# Editing a nanobody against a Blastococcus excisionase

The target is a putative excisionase from Blastococcus.

Target sequence: MGDPQPLREVSVVDRLLLTPEEAAEVLRVGRTTVYALMKSGELRPVHIGRSCRISQAELDRYVRRLEASSSRPQPSPDAA

Starting nanobody, numbered sequentially along the chain: EVQLVESGGGLVQAGGSLRLSCVASGIIDDIDIMAWYRQPPGNERDWVATIFSRHTLYADSVKGRFTVSRDNAKNTLYLQMNSLEPEDTATYYCWDIFRKIWGQGTLVTVSS

Predicted complex (target, then binder):
């Protein structure tokens, strides 16, 4: 093993990693909305090579922030 | 091989209650992203509810009447349906968003 970068961190992928399309399905918003949220930094993706993923933990953090604001005007999973 | 098997459908009178189950066989994972859909006779499949981690999302037409829950120890997704209306008549499907797998469906008929 002595390599600087071990395997692709496969053990870390035990955590659920969603594509932007899957995240859009979960949040009940359009794909364009998810990409906008990633561009604004409101959803923080993980990149594995060229692949863009959103962890379950990040999605949970995002929804918790929306619930904490309670009256925000942005799309909400509870409003869908 | 992974399969989702729904059960608990049947005939129920309006105002009644029914609990659907969806058992995932062939997989034991901690994936918490599941959904219920329904297909009324002669119509397209409509989203009903999603469970994601500790969050639940509901279509407006079922909010306050339906509750989705999950028992990870049993690999089972539940849909508790209360105050049923004839418009709830449909074949109900569970959907694994991550694996892209549909169950076979269970028919719910709500008579007036």
């Amino acid at each position: 093993m002595g390599d600087p970068q071990p395997l692709r961190e496969v053990s870390v992928v035990d955590r659920l990693l969603l594509t932007p399309e899957e995240a859009a399905e979960v949040l009940r918003v359009g794909r364009t909305t998810v990409y906008a949220l990633m561009k604004s930094g409101e959803l923080r993706p993980v990149h594995i090579g060229r692949s863009c993923r959103i962890s379950q933990a990040e999605l949970d953090r995002y929804v918790r922030r929306l619930e904490a604001s309670s009256s925000r005007p942005q799309p909400s999973p509870d409003a869908a | 091989e992974v399969q989702l098997v729904e059960s608990g459908g049947g005939l129920v009178q309006a105002g009644g209650s029914l609990r659907l189950s969806c058992v995932a066989s062939g997989i034991i994972d901690d994936i918490d992203i599941m959904a219920w859909y329904r297909q009324p006779p002669g119509n397209e499949r409509d989203w009903v509810a999603t469970i994601f981690s500790r969050h639940t999302l509901y279509a407006d037409s079922v909010k306050g009447r339906f509750t989705v829950s999950r028992d990870n120890a049993k690999n089972t997704l539940y849909l508790q349906m209360n105050s049923l209306e004839p418009e709830d008549t449909a074949t109900y499907y569970c959907w694994d968003i991550f694996r892209k797998i549909w169950g076979q469906g269970t028919l719910v008929t709500v008579s007036s």

Every structure and outcome here is a computed prediction, not a laboratory measurement.

## Trial 1

The binder takes p.Ile31Tyr in CDR1 and p.Ile97Lys in CDR3. Ile31 has no lasting contact, while Ile97 rests against target Glu25 and Val26. The predicted consequence for complex formation is a loss, so the starting design remains the running best.

The variant cannot be placed reliably. Burying a charge against target Val26 may be costly despite the nearby glutamates, though the tyrosine could contribute.

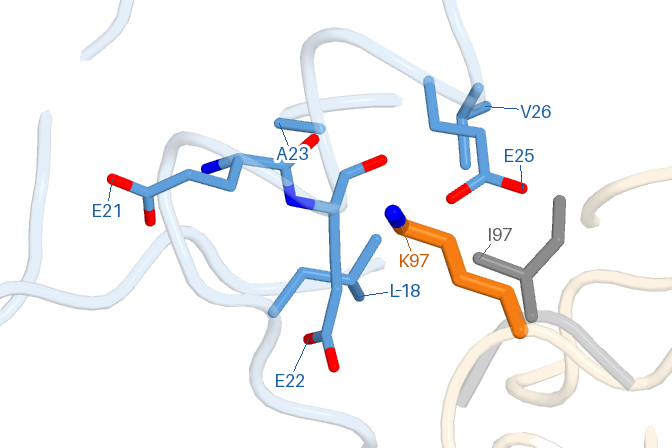
Binder p.Ile97Lys overlaid on the earlier pose near target Glu25 and Val26, with the old side chain gray, the new one orange and target residues blue. The close-ups each come from a single predicted structure, whose polar contacts are dashed; some don't hold up in repeat predictions, and the text doesn't count them.

## Trial 2

Alone, p.Ile31Ser replaces that same unengaged isoleucine. The variant is modelled to bind about as well as the running best and is not kept.

The pose shifts, and the Ser31 backbone hydrogen-bonds to target Gln56. Binder Ile97 gains target Glu22 while binder Arg54 stops leaning on target Arg64, so the changes may cancel.

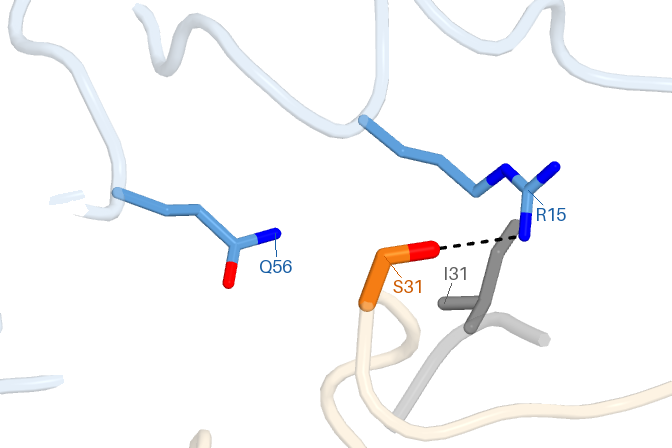
Binder p.Ile31Ser near target Arg15 and Gln56, with the old binder overlaid on the new pose.

## Trial 3

In CDR2, p.Leu57Asp and p.Ala59Phe accompany the CDR3 edit p.Ile97Trp. Leu57 grazes target Val26 and Arg28, Ala59 has no regular partner, and Ile97 meets target Glu25 and Val26. Predicted binding is greatly diminished.

No dependable pose emerges. Tryptophan may be too large, or aspartate unwelcome beside a valine, but the edits cannot be separated.

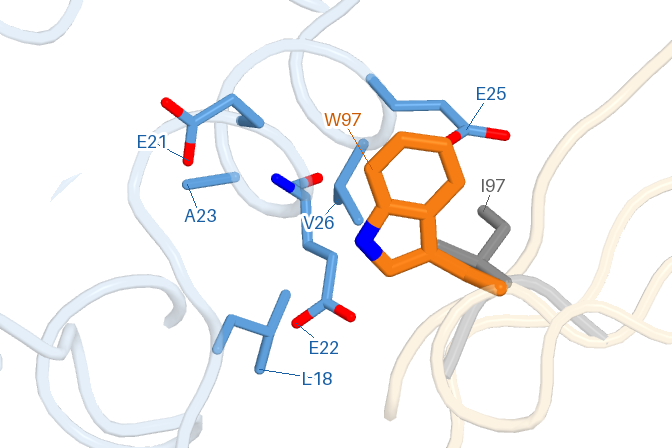
Binder p.Ile97Trp on the earlier pose, near target Glu22, Glu25 and Val26.

## Trial 4

The edits are p.Asp30Ser, p.Arg54Ser and p.Ile97Phe, one per CDR. Asp30 is unengaged, Arg54 lies against the like-charged target Arg64, and Ile97 covers target Glu25 and Val26. The computed effect on complex formation is a gain, making this the running best.

In a shifted pose, Phe97 spans target Glu22, Glu25 and Val26, while Ser30 and Ser54 skim target Arg15 and Asp60 respectively. Binder Asp32 gains a hydrogen bond to target Gln56, and binder Trp95 loses one to target Glu25. Relieved repulsion and broader packing are both plausible contributors.

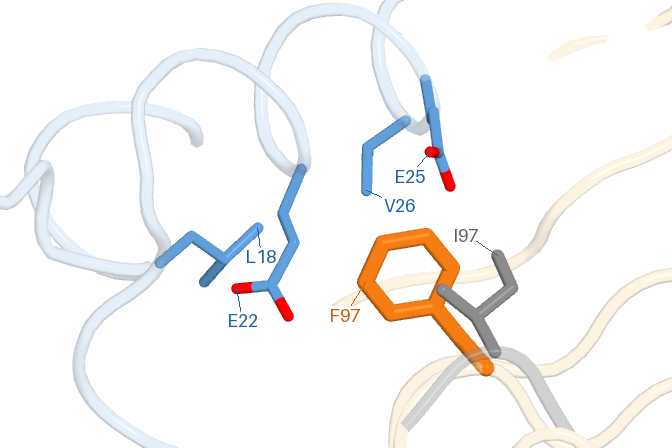
Binder p.Ile97Phe near target Glu22, Glu25 and Val26, with the old binder overlaid on the new pose.

## Trial 5

Next come p.Phe52Leu and p.Ser53Tyr in CDR2, with p.Phe97Leu. Phe52 contacts target Val26, Leu59 and Val63, Ser53 brushes target Gln56 and Asp60, and Phe97 covers target Glu22, Glu25 and Val26. The variant is predicted to be a weaker binder than the running best.

Leu97 keeps those partners, but Leu52 retains only target Val26. Tyr53 meets target Gln56 and hydrogen-bonds to the backbone of target Arg15. Lost hydrophobic packing may outweigh the polar contacts gained here and elsewhere.

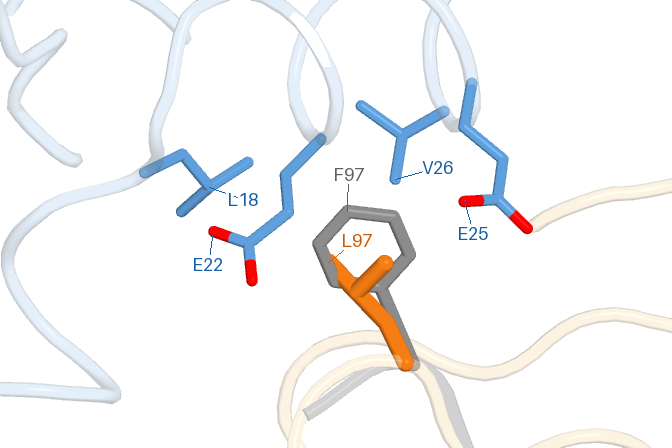
Binder p.Phe97Leu near target Glu22, Glu25 and Val26, with the old binder overlaid on the new pose.

## Trial 6

Here p.Asp32Glu in CDR1 joins p.Phe97Lys. Asp32 hydrogen-bonds to target Gln56, and Phe97 lies across target Glu22, Glu25 and Val26. Modelled binding is sharply diminished.

Again a Lys97 variant has no trustworthy pose. This acidic stretch of helix may prefer a nonpolar partner for its carbon atoms, although lysine has not appeared alone.

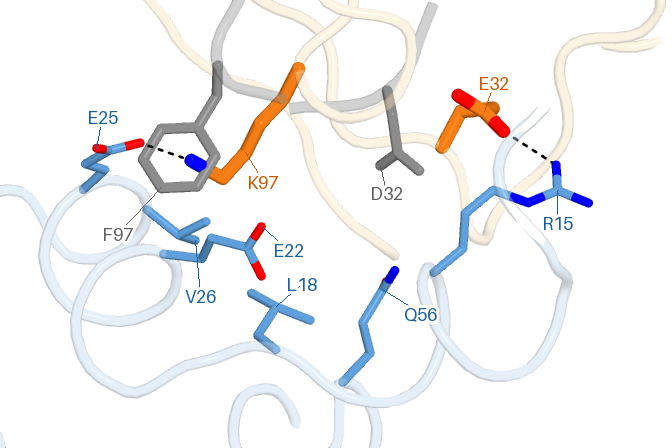
Binder p.Phe97Lys and p.Asp32Glu, with target Glu22, Glu25, Val26 and Gln56.

## Trial 7

This trial pairs p.Ile31Leu with p.His55Ile in CDR2. Ile31 has no stable partner; His55 hydrogen-bonds to target Asp60 and nestles against target Asp60, Val63 and Arg64. The prediction for complex formation is a gain, and both edits are carried forward.

Leu31 stays unengaged, while Ile55 sits against target Asp60 and Val63. Binder Ser54 gains backbone and side-chain hydrogen bonds to target Asp60, although binder Phe52 loses target Val63. A better-seated CDR2 seems the likelier explanation.

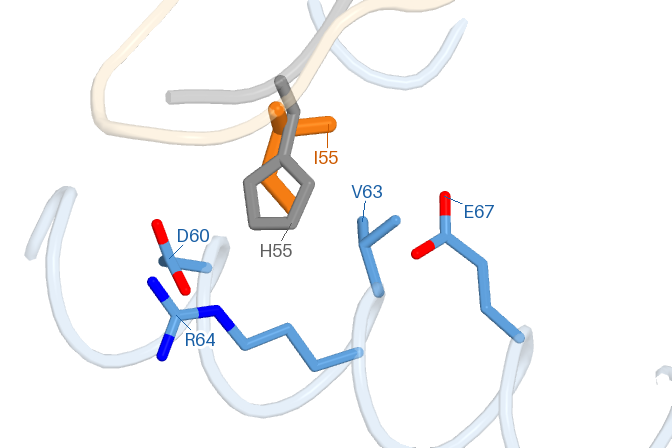
Binder p.His55Ile, with target Asp60, Val63 and Arg64.

## Trial 8

The binder receives p.Asp32Tyr and p.Ser54Val. Asp32 hydrogen-bonds to target Gln56, and Ser54 to target Asp60 and Arg64. This variant is expected to bind far more weakly than the running best.

Tyr32 finds target Leu16, and Val54 only grazes the serine's former partners. Both positions give up their hydrogen bonds, which the new packing probably cannot repay.

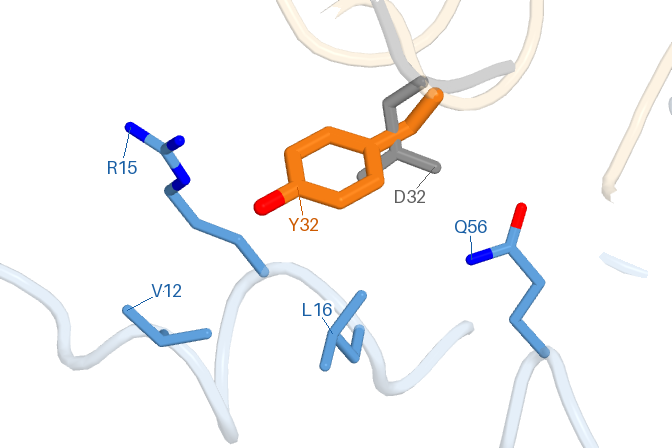
Binder p.Asp32Tyr, with target Arg15, Leu16 and Gln56.

## Trial 9

Now p.Asp32Gly comes with p.Leu57Ile. Asp32 bonds to target Gln56, while Leu57 lightly contacts target Val26, Leu27 and Val63. Computed binding is greatly diminished.

The pose moves, Gly32 has no persistent contact, and Ile57 settles against target Leu27. Glycine may loosen CDR1, or the branching of isoleucine may displace CDR2; the contacts hardly explain so large a drop.

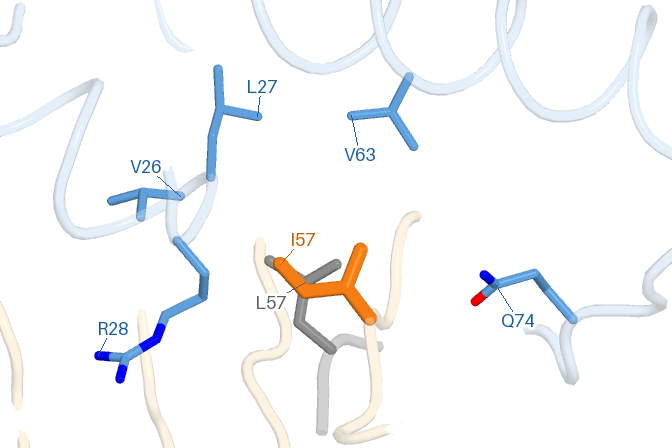
Binder p.Leu57Ile, with target Val26, Leu27 and Val63.

## Trial 10

The edits are p.Asp32Glu and, in CDR3, p.Phe98Leu. Asp32 bonds to target Gln56, and Phe98 rests on target Arg15 and Leu18. The modelled consequence for complex formation is a large loss.

Glu32 preserves the hydrogen bond, but Leu98 no longer reaches target Leu18, and binder Phe97 loses target Glu22. Thinner CDR3 packing is a reasonable suspect, even though binder Lys100 gains a salt bridge to that glutamate.

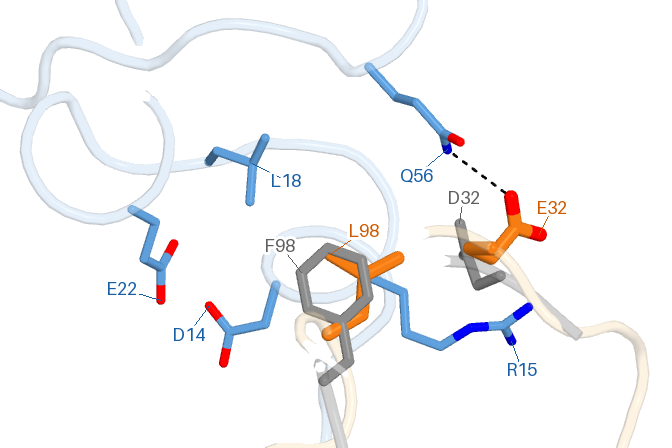
Binder p.Phe98Leu and p.Asp32Glu, with target Arg15, Leu18 and Gln56.

## Trial 11

Here p.Ser53Asn accompanies p.Phe98Gly. Ser53 touches and hydrogen-bonds to target Asp60, while Phe98 covers target Arg15 and Leu18. The variant is predicted to be a much weaker binder than the running best.

Asn53 keeps the contact without the bond, and Gly98 merely skims target Asp14 and Arg15. Binder Ser54 also loses its bonds to target Asp60, as does binder Asp32 to target Gln56. Both loops probably suffer.

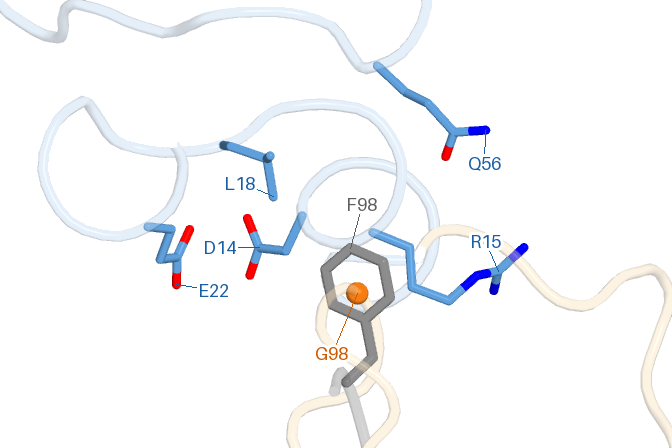
Binder p.Phe98Gly, with target Asp14, Arg15 and Leu18.

## Trial 12

Two rings change with p.Phe52His and p.Phe98Asp. Phe52 lies against target Val26 and Leu59, and Phe98 against target Arg15 and Leu18. Predicted binding is severely diminished.

The pose is too uncertain to read. Both edits put polar groups where hydrophobic rings met aliphatic side chains, which presumably makes burial costly.

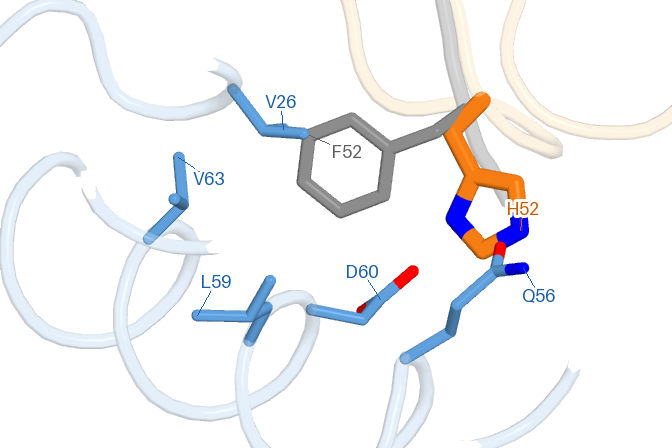
Binder p.Phe52His on the earlier pose, near target Val26 and Leu59.

## Trial 13

The single edit p.Asp32Ser replaces the aspartate that hydrogen-bonds to target Gln56. The computed result for complex formation is a gain, and this becomes the running best.

Ser32 only brushes target Arg15, but neighbouring binder Leu31 now lies against target Arg15 and Leu16, its backbone taking over the bond to target Gln56. A like-charge approach between binder Arg99 and target Arg15 also disappears. Serine may let CDR1 settle without the floppiness of glycine.

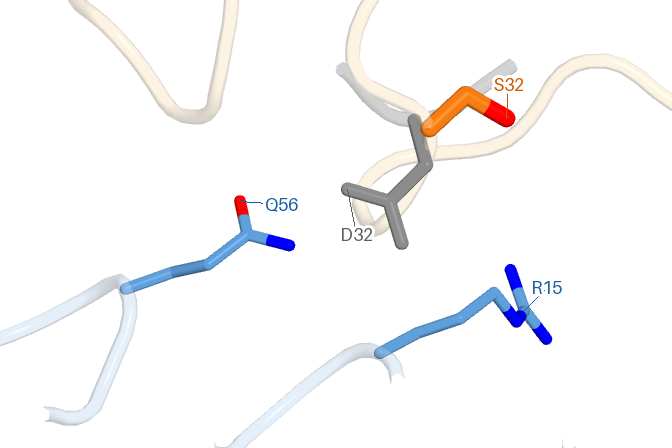
Binder p.Asp32Ser, with target Arg15 and Gln56.

## Trial 14

CDR2 takes p.Phe52Tyr and p.Ser54Gly. Phe52 contacts target Val26 and Leu59, and Ser54 bonds to target Asp60 and Arg64. The variant is modelled as a far weaker binder than the running best.

Tyr52 keeps both partners, whereas Gly54 only grazes target Arg64, and binder Ser53 lets go of target Asp60. Loss of this polar network is the likely cause, though a cost from the tyrosine hydroxyl cannot be excluded.

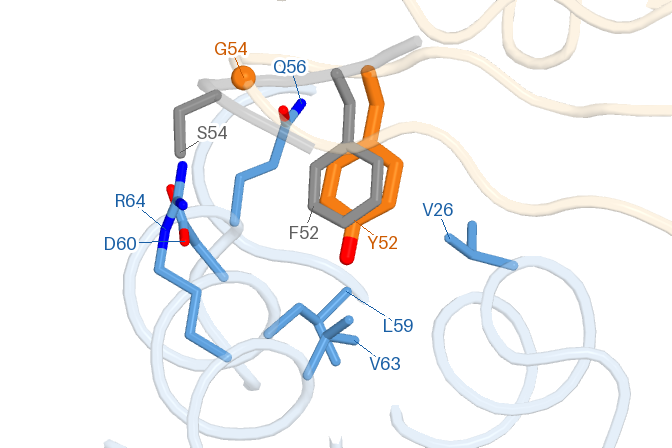
Binder p.Phe52Tyr and p.Ser54Gly, with target Val26, Leu59, Asp60 and Arg64.

## Trial 15

The edit p.Leu31Thr changes a residue that touches target Arg15 and Leu16 and bonds through its backbone to target Gln56. Predicted binding is roughly preserved, and the running best keeps leucine.

Thr31 retains the backbone bond and the contact with target Leu16, and hydrogen-bonds to target Arg15. Binder Asp29 loses its salt bridge to that arginine, suggesting an even trade.

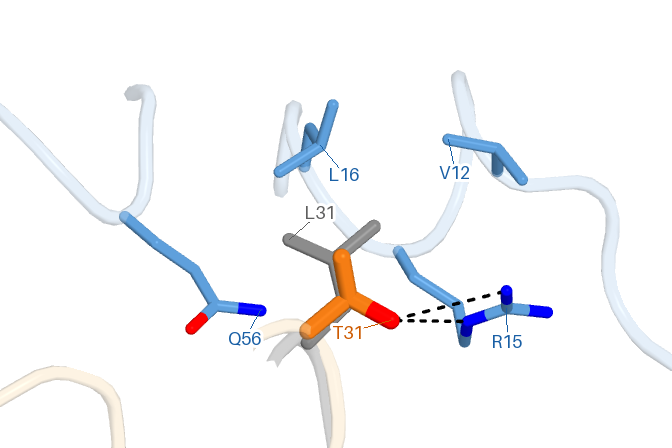
Binder p.Leu31Thr, with target Arg15, Leu16 and Gln56.

## Trial 16

This trial combines p.Ser32Leu and p.Ser53Tyr. Ser32 skims target Arg15, and Ser53 sits hydrogen-bonded against target Asp60. The expected effect on complex formation is a large loss.

No convincing pose is found. Both side chains grow considerably, so crowding is plausible, as is loss of the serine's bond to target Asp60.

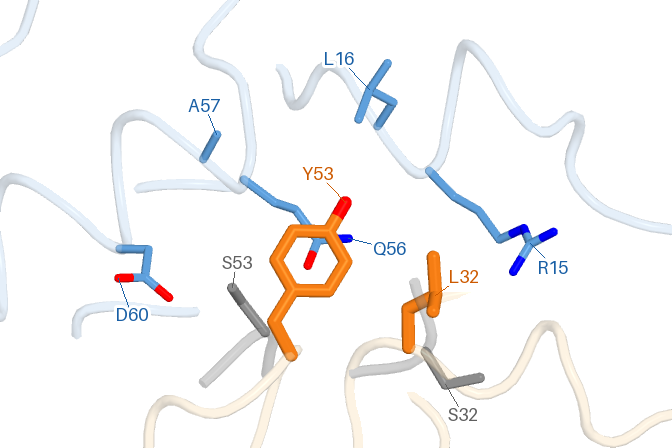
Binder p.Ser53Tyr and p.Ser32Leu on the earlier pose, near target Arg15, Gln56 and Asp60.

## Trial 17

The CDR1 edits p.Asp29Met and p.Leu31Phe join p.Phe98Glu. Asp29 forms a salt bridge with target Arg15, Leu31 engages target Arg15, Leu16 and Gln56, and Phe98 covers target Val10, Arg15 and Leu18. The variant is computed to bind far more weakly than the running best.

Met29 is unengaged, Phe31 just brushes target Leu16 and Gln56, and Glu98 moves to target Leu16. Binder Tyr37 and Arg99 lose their links to target Arg28 and Glu9 respectively. Dismantling the contacts around target Arg15 probably accounts for much of the drop.

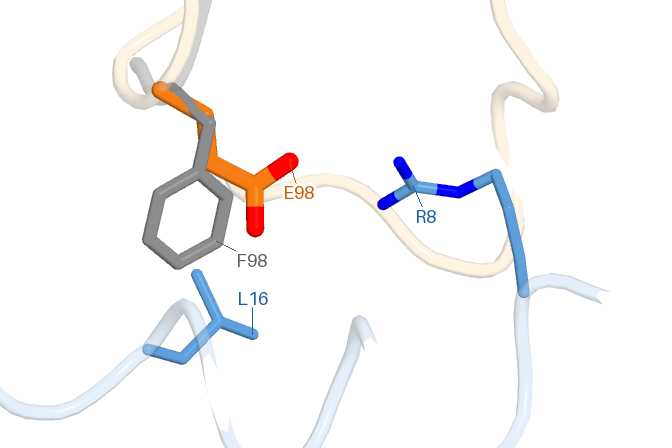
Binder p.Phe98Glu near target Arg8 and Leu16, with the old binder overlaid on the new pose.

## Trial 18

On its own, p.Leu31Phe replaces the leucine lying against target Arg15 and Leu16 and backbone-bonded to target Gln56. Modelled binding is diminished.

Phe31 keeps all these interactions, so the contacts do not explain the result; the ring may simply fit less comfortably. The milder drop suggests that the other edits in trial 17 added to the damage there.

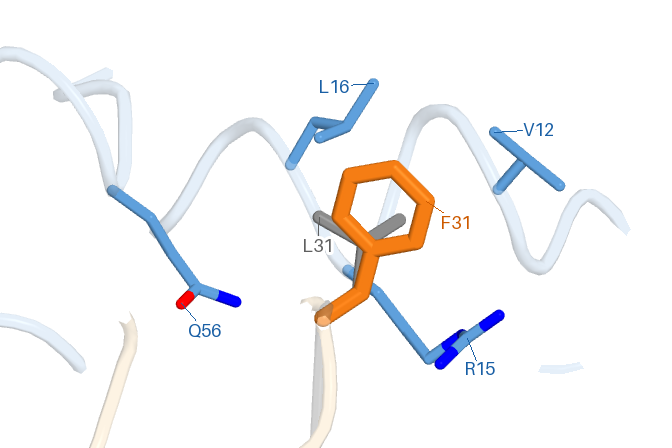
Binder p.Leu31Phe, with target Arg15, Leu16 and Gln56.

## The overall best design

The design from trial 13 is the overall best, with a confidently modelled interface and far better predicted binding than the start. It carries p.Asp30Ser, p.Ile31Leu, p.Asp32Ser, p.Arg54Ser, p.His55Ile and p.Ile97Phe.

Final sequence: EVQLVESGGGLVQAGGSLRLSCVASGIIDSLSIMAWYRQPPGNERDWVATIFSSITLYADSVKGRFTVSRDNAKNTLYLQMNSLEPEDTATYYCWDFFRKIWGQGTLVTVSS

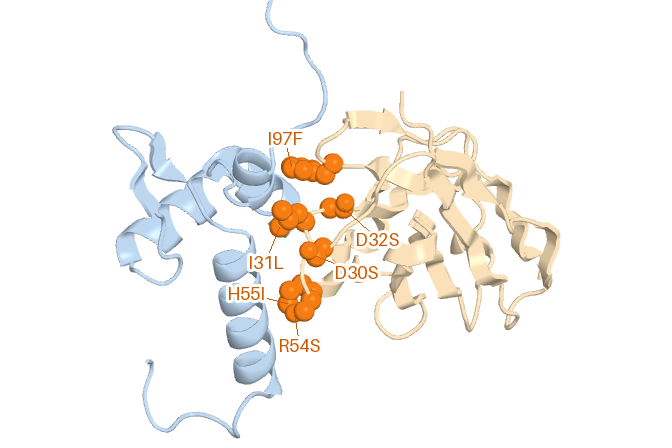
The final complex, with the target pale blue, the binder pale orange and side chains that differ from the start as orange spheres.

## What this target wants from a binder

The predictions favor three binder phenylalanines: Phe52 against target Val26 and Leu59, Phe97 across target Glu22, Glu25 and Val26, and Phe98 on target Val10, Arg15 and Leu18. Around target Asp60 and Arg64, they favor small hydrogen-bonding side chains, binder Ser53 and Ser54, with the nonpolar binder Ile55 reaching target Val63. These preferences are inferred from combined edits.

Single edits speak more directly in CDR1, where serine is favored over aspartate at binder position 32, and leucine or threonine over phenylalanine at 31. Polar links complete the modelled interface, joining binder Asp29, Tyr37 and Arg99 to target Arg15, Arg28 and Glu9 respectively.

The predictions argue against shrinking or charging the three phenylalanines, even when an opposite charge lies nearby on the target. They also discourage facing target Arg64 with another arginine, adding bulk at binder positions 32 and 53, and giving up the serine hydrogen bonds to target Asp60.